# Antibody mutations at the surface of MsrB

A tryptophan lies on one of the loops that this antibody Fv faces on its target, peptide methionine sulfoxide reductase MsrB. The same site includes a run of three prolines and several charged side chains. None of these antibodies has been made or assayed; their structures and binding effects are all predictions.

Target sequence: MEKIQKSDEEWKKILTPEQYRITRKRGTEAPFTGKYNRHKEKGVYRCASCGLELFGSETKFDSGSGWPSFWAPVKPENIQTEIDNSLSMERIEARCPRCGAHLGHVFDDGPPPSGKRYCINSAALDFKKKESPRHSP

Starting antibody: VH: EVQLVQSGAEVKKPGSSVKVSCKASGYTFNIYSISWVRQAPGQGLEWMGEIIPNFDIIYYAQKFQGRVTITADESTSTAYMELSSLRSEDTAVYYCARLGLGYGRELAYWGQGTLVTVSS VL: NFMLTQPHSVSESPGKTVTISCTRSSGSIGRSTVQWYQQRPGSAPTTVIYRNTERPSGVPDRFSGSIDSSSNSASLTISGLKTEDEADYYCQSLDLLRFQDVFGGGTKLTVL

This is the structural model for those sequences.
């Protein structure tokens, strides 16, 4: 996977202020406020910063947490993990491996099939609806 | 009733490969991950990897990366673990195991184990 | 990966209490949940504790699990020991950083 590197100033020009705060400064959106929290359309959630496919709609579940939750990524390599000791908590950060965007966190309290929960900020995602057969050539 | 039934014991020569099967019944095969765990004689449990069958999502323990291949056949509800380039230290009982019904990472259901003996 | 270290063996008399420790080598023990398995000779492991403290149906309440942040360890406690409790015991926890399950080295419990 070829990495994308941009200056902080370039990211500020490309991203909305909320996307920048979340993905580049490791912010967290308020619970129950993100546009994908209750979103149920079929498709793919991509990195809002670089467009890498991260999660399929088939892995999304309602965790009750107030953030979009997924039990697996589209591919194991499309999520990078890092230790996160912020807020005096020991959590595992989920990051986009291509551009380094902060996405959210990973927990081991999720449902089958995986038993894992990726708790992700809506502002870090860009949903692409699955194309209708009538639109295909 | 959830059951995991594994293939029978095998005797192998060094340098060969072994493929152990794990046939699942009593549940919808695709909705739970299957893990492989081995135990050498007199030794502890060692996690080898897991597969999420419905998405072909596979994780391998770093120690076995490159020698282990984990697959699943949805039509027969069977998971497979193949270990190549066998050595005498690969002599072990190989288990398949499935997550429990609830949330989390409990390995609640285990196969009976398959003894693989590697000897010259 | 982190390691989970258990005492190699423990022994105690029937009716007494034993505690088996499971110490995590790096990162907090509380970062992931801890499961405990019992294994009798010739048999597959069975769960006695999951998610730190939960008992599956059929496991007696004399089995309990706990977490101690100060020693960075989990513990399995078995009170009112019976001869049938003689077995090997393993702790297990997920390495969320590497997405790999880790087992402790195992503890042989002898009931004399």
């Amino acid at each position: 996977m070829e990495k994308i590197q941009k200056s902080d100033e370039e990211w500020k020009k490309i991203l909305t202020p909320e996307q920048y705060r979340i993905t580049r400064k490791r912010g967290t959106e308020a619970p129950f406020t993100g546009k994908y929290n209750r979103h149920k359309e079929k498709g793919v959630y991509r990195c809002a910063s670089c467009g890498l496919e991260l999660f399929g709609s088939e892995t999304k579940f309602d965790s009750g947490s107030g953030w979009p939750s997924f039990w697996a990524p589209v591919k194991p390599e499309n999520i990078q993990t890092e230790i996160d000791n912020s807020l005096s908590m020991e959590r595992i950060e989920a990051r986009c491996p291509r551009c380094g965007a902060h996405l959210g966190h990973v927990f081991d309290d999720g449902p089958p099939p995986s038993g894992k929960r990726y708790c992700i900020n809506s502002a870090a995602l860009d949903f692409k609806k699955k194309e209708s057969p009538r639109h295909s050539p | 009733e959830v059951q995991l039934v594994q293939s029978g014991a095998e005797v192998k020569k060094p340098g060969s490969s072994v493929k152990v099967s794990c046939k699942a019944s009593g549940y919808t095969f695709n909705i739970y991950s299957i893990s492989w765990v081995r135990q050498a004689p007199g030794q502890g449990l060692e996690w080898m990897g897991e597969i999420i069958p419905n998405f072909d999502i596979i994780y391998y323990a770093q120690k076995f990366q490159g020698r282990v291949t984990i697959t699943a056949d949805e039509s027969t509800s069977t998971a497979y673990m193949e270990l190549s380039s066998l050595r005498s230290e690969d002599t072990a009982v190989y288990y398949c195991a499935r997550l429990g019904l609830g949330y989390g990472r409990e390995l609640a259901y285990w196969g009976q184990g398959t003894l693989v003996t590697v000897s010259s | 990966n982190f390691m989970l270290t258990q005492p190699h063996s423990v022994s105690e008399s029937p009716g007494k209490t034993v505690t088996i420790s499971c110490t995590r080598s790096s990162g907090s023990i509380g970062r992931s949940t801890v499961q405990w398995y019992q294994q009798r000779p010739g048999s597959a492991p069975t769960t006695v504790i999951y998610r730190n403290t939960e008992r599956p149906s059929g496991v007696p309440d004399r089995f309990s699990g706990s977490i101690d942040s100060s020693s960075n360890s989990a513990s399995l406690t078995i009170s009112g020991l019976k001869t049938e409790d003689e077995a090997d015991y393993y702790c297990q926890s997920l390495d969320l950083l590497r997405f790999q399950d880790v087992f402790g080295g195992g503890t042989k419990l002898t009931v004399l």

Residues are numbered sequentially along each chain, not by an antibody numbering scheme.

## Heavy-chain Gly100Glu

Heavy-chain Gly100, in CDR-H3, only grazes target Pro112. Should you worry that glutamate here might wreck binding?

Yes, binding is predicted to worsen greatly. The mutant has no reliable modelled pose, but the loop may need glycine's small size or flexibility. Glycine stays.

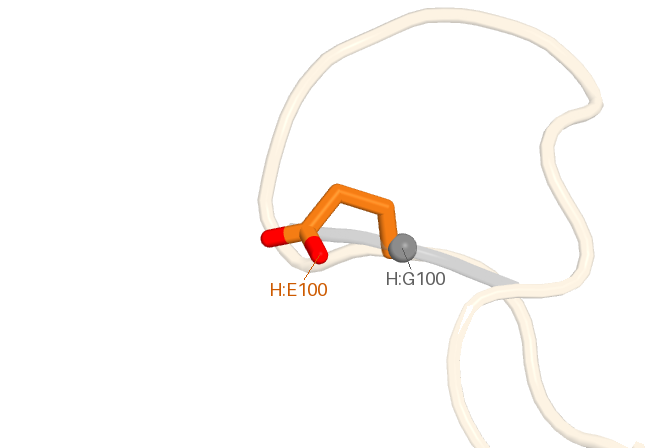
Heavy-chain Gly100Glu is shown with the old residue gray and the new one orange; target residues, blue in close-ups, are too distant to appear here. Dashes in these pictures mark polar contacts in a single prediction; the text goes by what most predictions agree on, which may be fewer bonds.

## Heavy-chain Tyr59His

Heavy-chain Tyr59, in CDR-H2, rests against target Pro76. In what direction, if any, does histidine move binding?

Steeply downward, by prediction, so tyrosine stays. The new contacts are uncertain. Aromatic rings often stack well on proline, and the smaller, more polar histidine may cover it poorly.

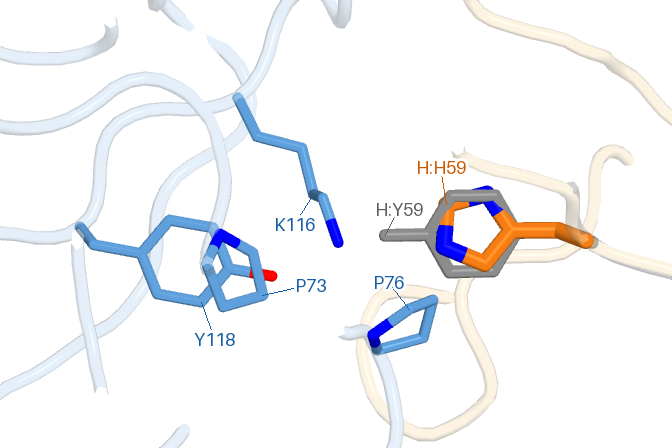
Heavy-chain Tyr59His is shown with target Pro73, Pro76, Lys116 and Tyr118.

## Light-chain Leu96Tyr

Light-chain Leu96, in CDR-L3, nestles among target Ile92, Val106, Phe107 and Asp108. Does the tyrosine mutant hold on more tightly?

Seemingly not; its predicted grip loosens sharply, and leucine stays. No dependable pose emerges. This largely hydrophobic patch may lack room for a rigid ring with a polar tip.

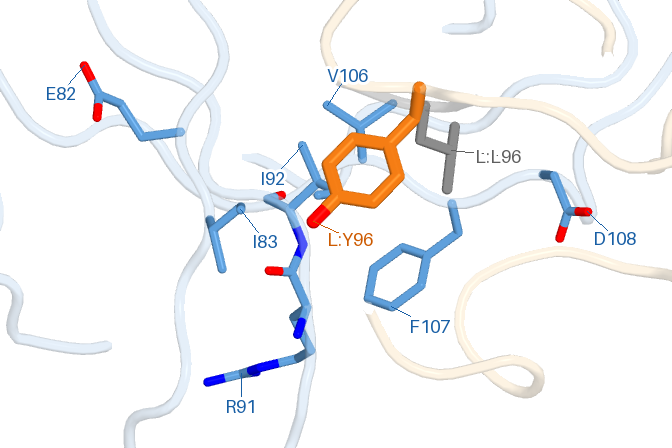
Light-chain Leu96Tyr is overlaid on the earlier design's pose, near target Ile92, Val106, Phe107 and Asp108.

## Heavy-chain Tyr103Gly

Heavy-chain Tyr103, in CDR-H3, lies along target Asp109, Gly110 and Pro111. Is trimming it to glycine cause for concern?

No, predicted binding is about the same. Glycine only brushes target Gly110, Pro111 and Pro112, which suggests that the ring's contacts bring little net benefit. With no gain, the mutation is dropped.

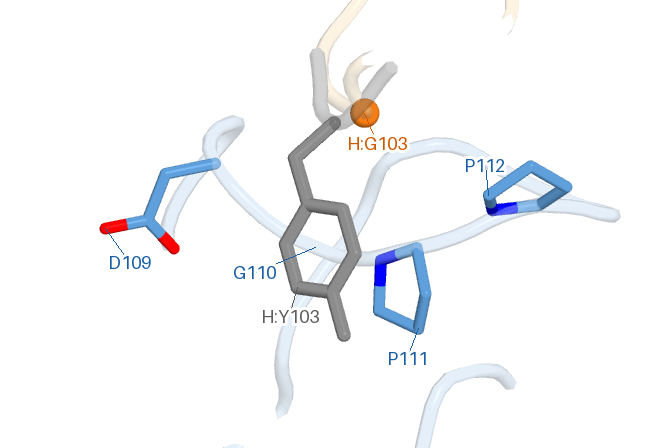
Heavy-chain Tyr103Gly is shown beside target Asp109 through Pro112.

## Heavy-chain Tyr59His and light-chain Ser32Gly

Histidine again replaces the heavy-chain tyrosine on target Pro76, while light-chain Ser32, a CDR-L1 residue skimming target Asp108, becomes glycine. Which way, if at all, does binding move?

Downward, in the prediction, and neither mutation is kept. The pose is uncertain. The loss is milder than with Tyr59His alone, so glycine may partly compensate.

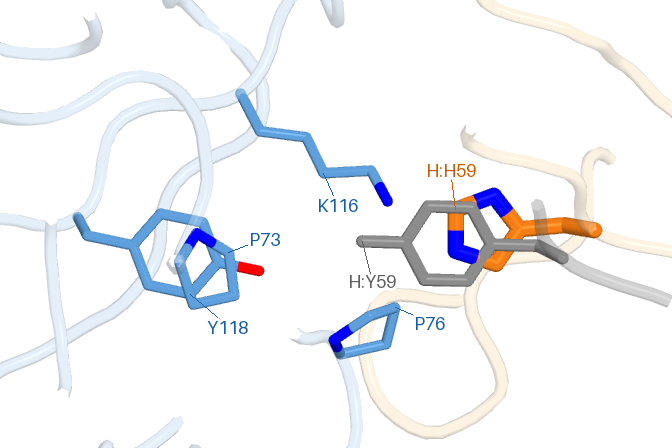
Heavy-chain Tyr59His in the double mutant appears with target Pro73, Pro76, Lys116 and Tyr118.

## Heavy-chain Leu99Lys

Heavy-chain Leu99, in CDR-H3, presses against target Ser114. Does lysine give a firmer hold?

Seemingly not; the computed hold is far weaker, and leucine stays. The mutant cannot be placed reliably, but burying a charge where leucine sat is probably costly.

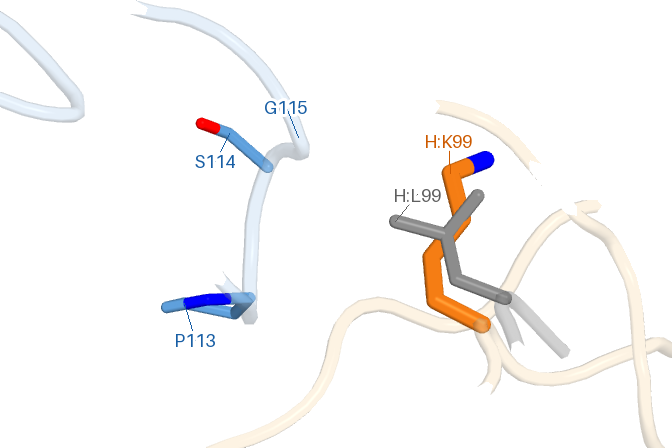
Heavy-chain Leu99Lys is shown with target Pro113, Ser114 and Gly115.

## Heavy-chain Gly104His and light-chain Ser32His

Heavy-chain Gly104, in CDR-H3, forms a backbone-to-backbone hydrogen bond with target Gly110, and light-chain Ser32 skims target Asp108. Should you fear putting histidine at both?

No, the pair is predicted to leave binding roughly alone, and it is not carried forward. Heavy-chain His104 keeps the hydrogen bond, plausibly because that bond needs no particular side chain. Light-chain His32 just reaches target Glu90 and Asp108.

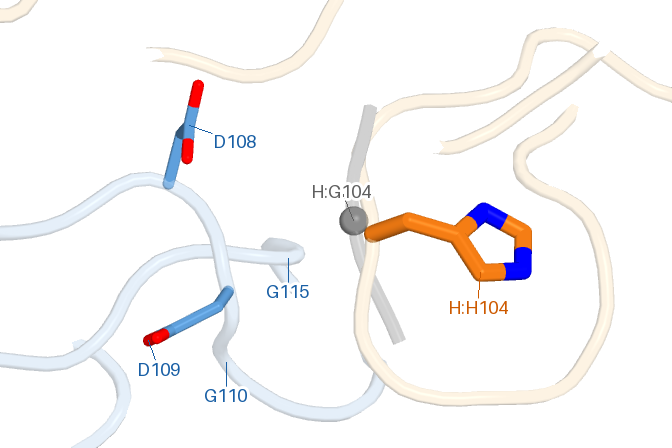
Heavy-chain Gly104His is shown with target Asp108, Asp109, Gly110 and Gly115.

## Heavy-chain Leu99Lys and light-chain Asp101Pro

Lysine again replaces the heavy-chain leucine on target Ser114. Light-chain Asp101, in CDR-L3, has no lasting target contact and becomes proline. Where does binding go?

Far downward, by prediction, with no trustworthy pose; both mutations are discarded. Lysine alone gives a large loss, so proline's effect is unclear.

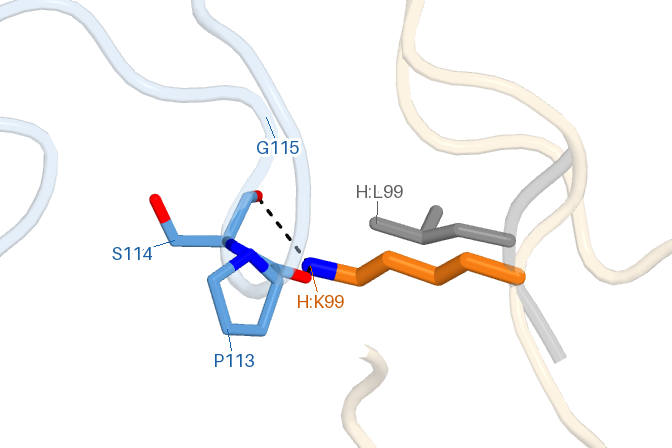
Heavy-chain Leu99Lys in the double mutant appears with target Pro113, Ser114 and Gly115.

## Heavy-chain Gly102Trp

Heavy-chain Gly102, in CDR-H3, makes glancing contact with target Pro112. Does the tryptophan mutant grip more tightly?

Seemingly not; its modelled grip stays similar, and glycine is retained. Tryptophan also merely grazes that proline, so its bulk probably lies outside the interface.

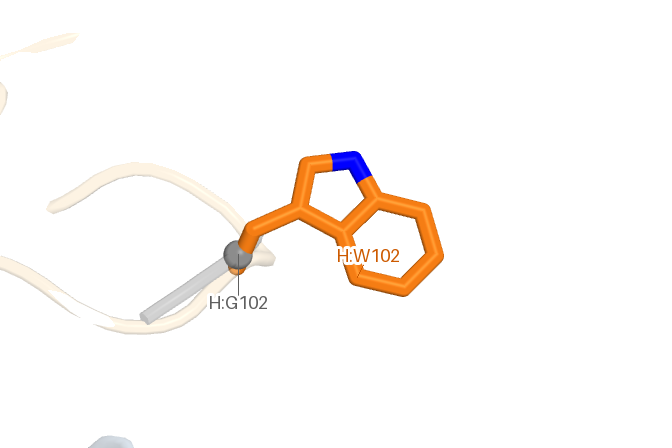
Heavy-chain Gly102Trp is shown with no target residue near enough to draw.

## Light-chain Ser32Thr

Light-chain Ser32, lightly touching target Asp108, gains a methyl group as threonine. Could so small a mutation wreck binding?

Yes, predicted binding falls sharply, and serine stays. No reliable pose explains this. Histidine is tolerated here in a double mutant, so threonine's branching near the backbone may matter more than its size.

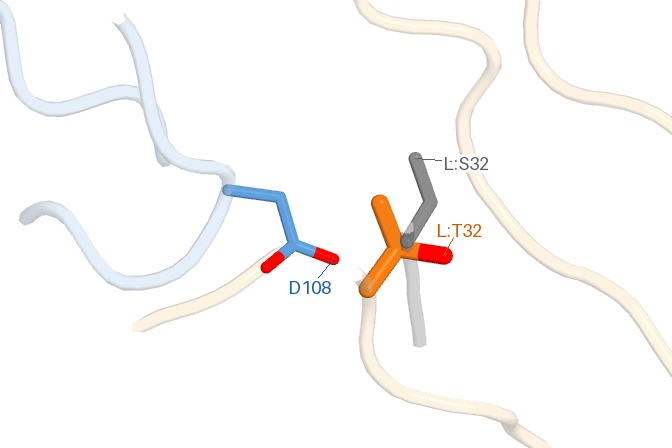
Light-chain Ser32Thr is shown beside target Asp108.

## Heavy-chain Gly100Asn

Heavy-chain Gly100, at the fringe of target Pro112, now becomes asparagine. In what direction, if any, does binding shift?

Downward, in the prediction, so glycine stays. Asparagine still only grazes the proline. Since glutamate also loses, a side chain here may disturb the loop, with charge perhaps adding to the cost.

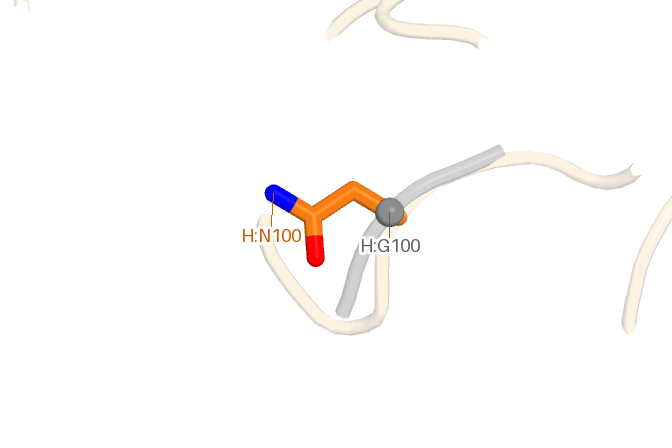
Heavy-chain Gly100Asn is shown with no target residue in drawing range.

## Heavy-chain Ile57Tyr and Gly104Leu

Heavy-chain Ile57, in CDR-H2, leans on target Pro76, and heavy-chain Gly104 bonds to the backbone of target Gly110. Do tyrosine and leucine, respectively, tighten the hold?

Seemingly not; the predicted hold is much looser, and both are dropped. The pose is unresolved. Tyrosine may crowd the proline, but neither mutation is tried alone, so either could be responsible.

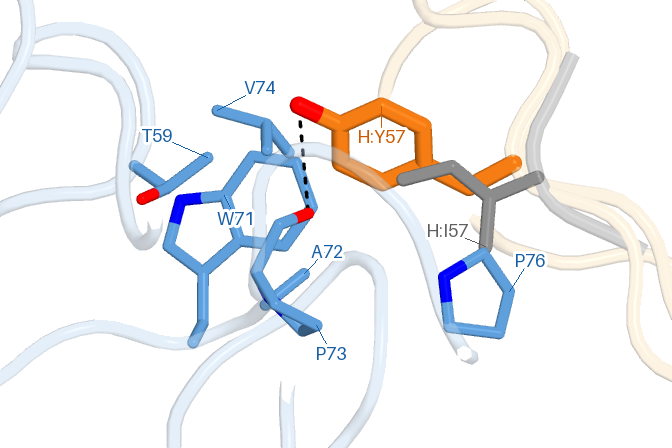
Heavy-chain Ile57Tyr is shown near target Trp71, Pro73, Val74 and Pro76.

## Heavy-chain Ile31Ser

Heavy-chain Ile31, in CDR-H1, brushes target Pro112 and Pro113. Should you worry about swapping it for serine?

No, this is predicted to enhance binding greatly, and the mutant replaces the starting antibody as the best design so far. Serine touches the same prolines just as lightly, so contacts do not explain the gain. A small polar residue may better suit the interface's rim.

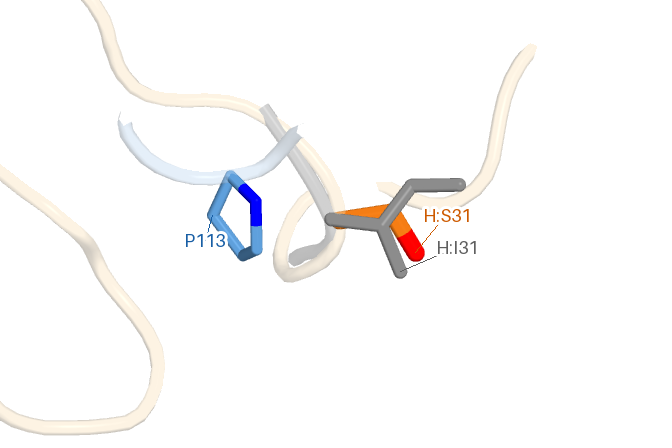
Heavy-chain Ile31Ser is shown beside target Pro113.

## Heavy-chain Asn54Gly and light-chain Glu54Asn

Neither heavy-chain Asn54, in CDR-H2, nor light-chain Glu54, in CDR-L2, steadily contacts the target. Which way does binding move when they become glycine and asparagine in the best design so far?

Upward, by prediction, and both are kept. Neither new residue makes lasting target contact. An indirect effect on loop shape or charge is possible, but the credit cannot be divided.

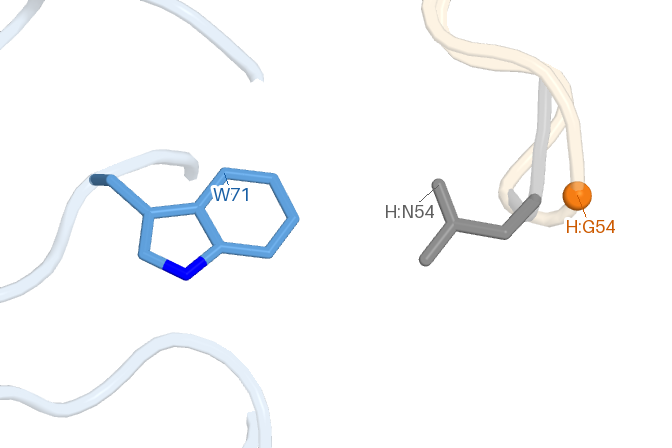
Heavy-chain Asn54Gly is shown with target Trp71.

## Light-chain Phe99Gln

Light-chain Phe99, in CDR-L3, sits against target Thr81, Lys116 and Tyr118. Does the glutamine mutant hold on more tightly than the best design so far?

Seemingly yes; predicted binding improves, and glutamine is kept. It still lies against target Lys116 and now hydrogen-bonds to both that lysine and target Tyr118. An amide probably matches these polar groups better than a nonpolar ring does.

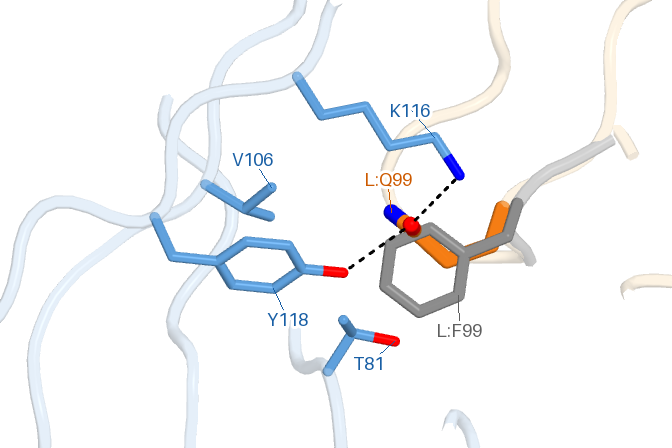
Light-chain Phe99Gln is shown with target Thr81, Val106, Lys116 and Tyr118.

## What MsrB wants from a binder

The best design overall combines heavy-chain Ile31Ser and Asn54Gly with light-chain Glu54Asn and Phe99Gln. It is predicted to bind far better than the starting antibody, with a confidently modelled interface.

Final antibody: VH: EVQLVQSGAEVKKPGSSVKVSCKASGYTFNSYSISWVRQAPGQGLEWMGEIIPGFDIIYYAQKFQGRVTITADESTSTAYMELSSLRSEDTAVYYCARLGLGYGRELAYWGQGTLVTVSS VL: NFMLTQPHSVSESPGKTVTISCTRSSGSIGRSTVQWYQQRPGSAPTTVIYRNTNRPSGVPDRFSGSIDSSSNSASLTISGLKTEDEADYYCQSLDLLRQQDVFGGGTKLTVL

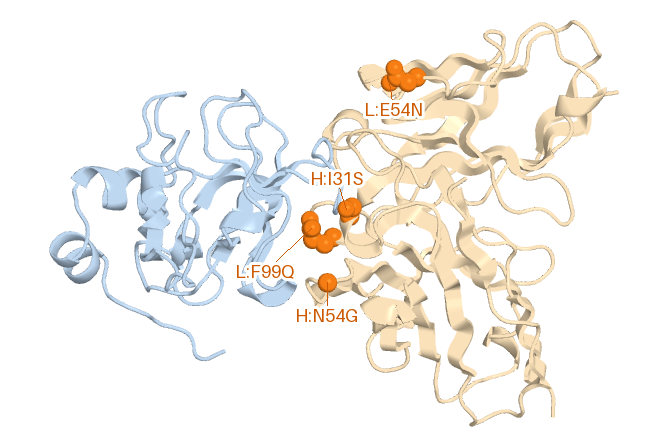
The whole complex shows the target in pale blue and the antibody in pale orange, with side chains that differ from the start as orange spheres.

On the heavy chain, the predictions favor Tyr59 on target Pro76, nonpolar Leu99 on target Ser114, glycine at position 100 and a small polar serine at 31. Hydrophobic heavy-chain Ile52 and Phe55 cover target Trp71, while heavy-chain Ser33 and Gly104 bond to the backbone of the proline-rich loop. In the final model, heavy-chain Glu50 also forms a salt bridge with target Lys116.

On the light chain, they favor aliphatic Leu96 in the hydrophobic patch and hydrogen-bonding Gln99 at target Lys116 and Tyr118. Light-chain Arg31 pairs with target Glu90, and light-chain Thr33 bonds to target Asp108, though neither is varied. Heavy-chain Gly54 and light-chain Asn54 are favored as a pair.

The predictions argue against histidine at heavy-chain 59, lysine at heavy-chain 99, glutamate or asparagine at heavy-chain 100, and heavy-chain Tyr57 combined with Leu104. They also disfavor tyrosine at light-chain 96 and threonine at light-chain 32. Aromatic bulk at heavy-chain 102 or 103 offers no clear predicted benefit.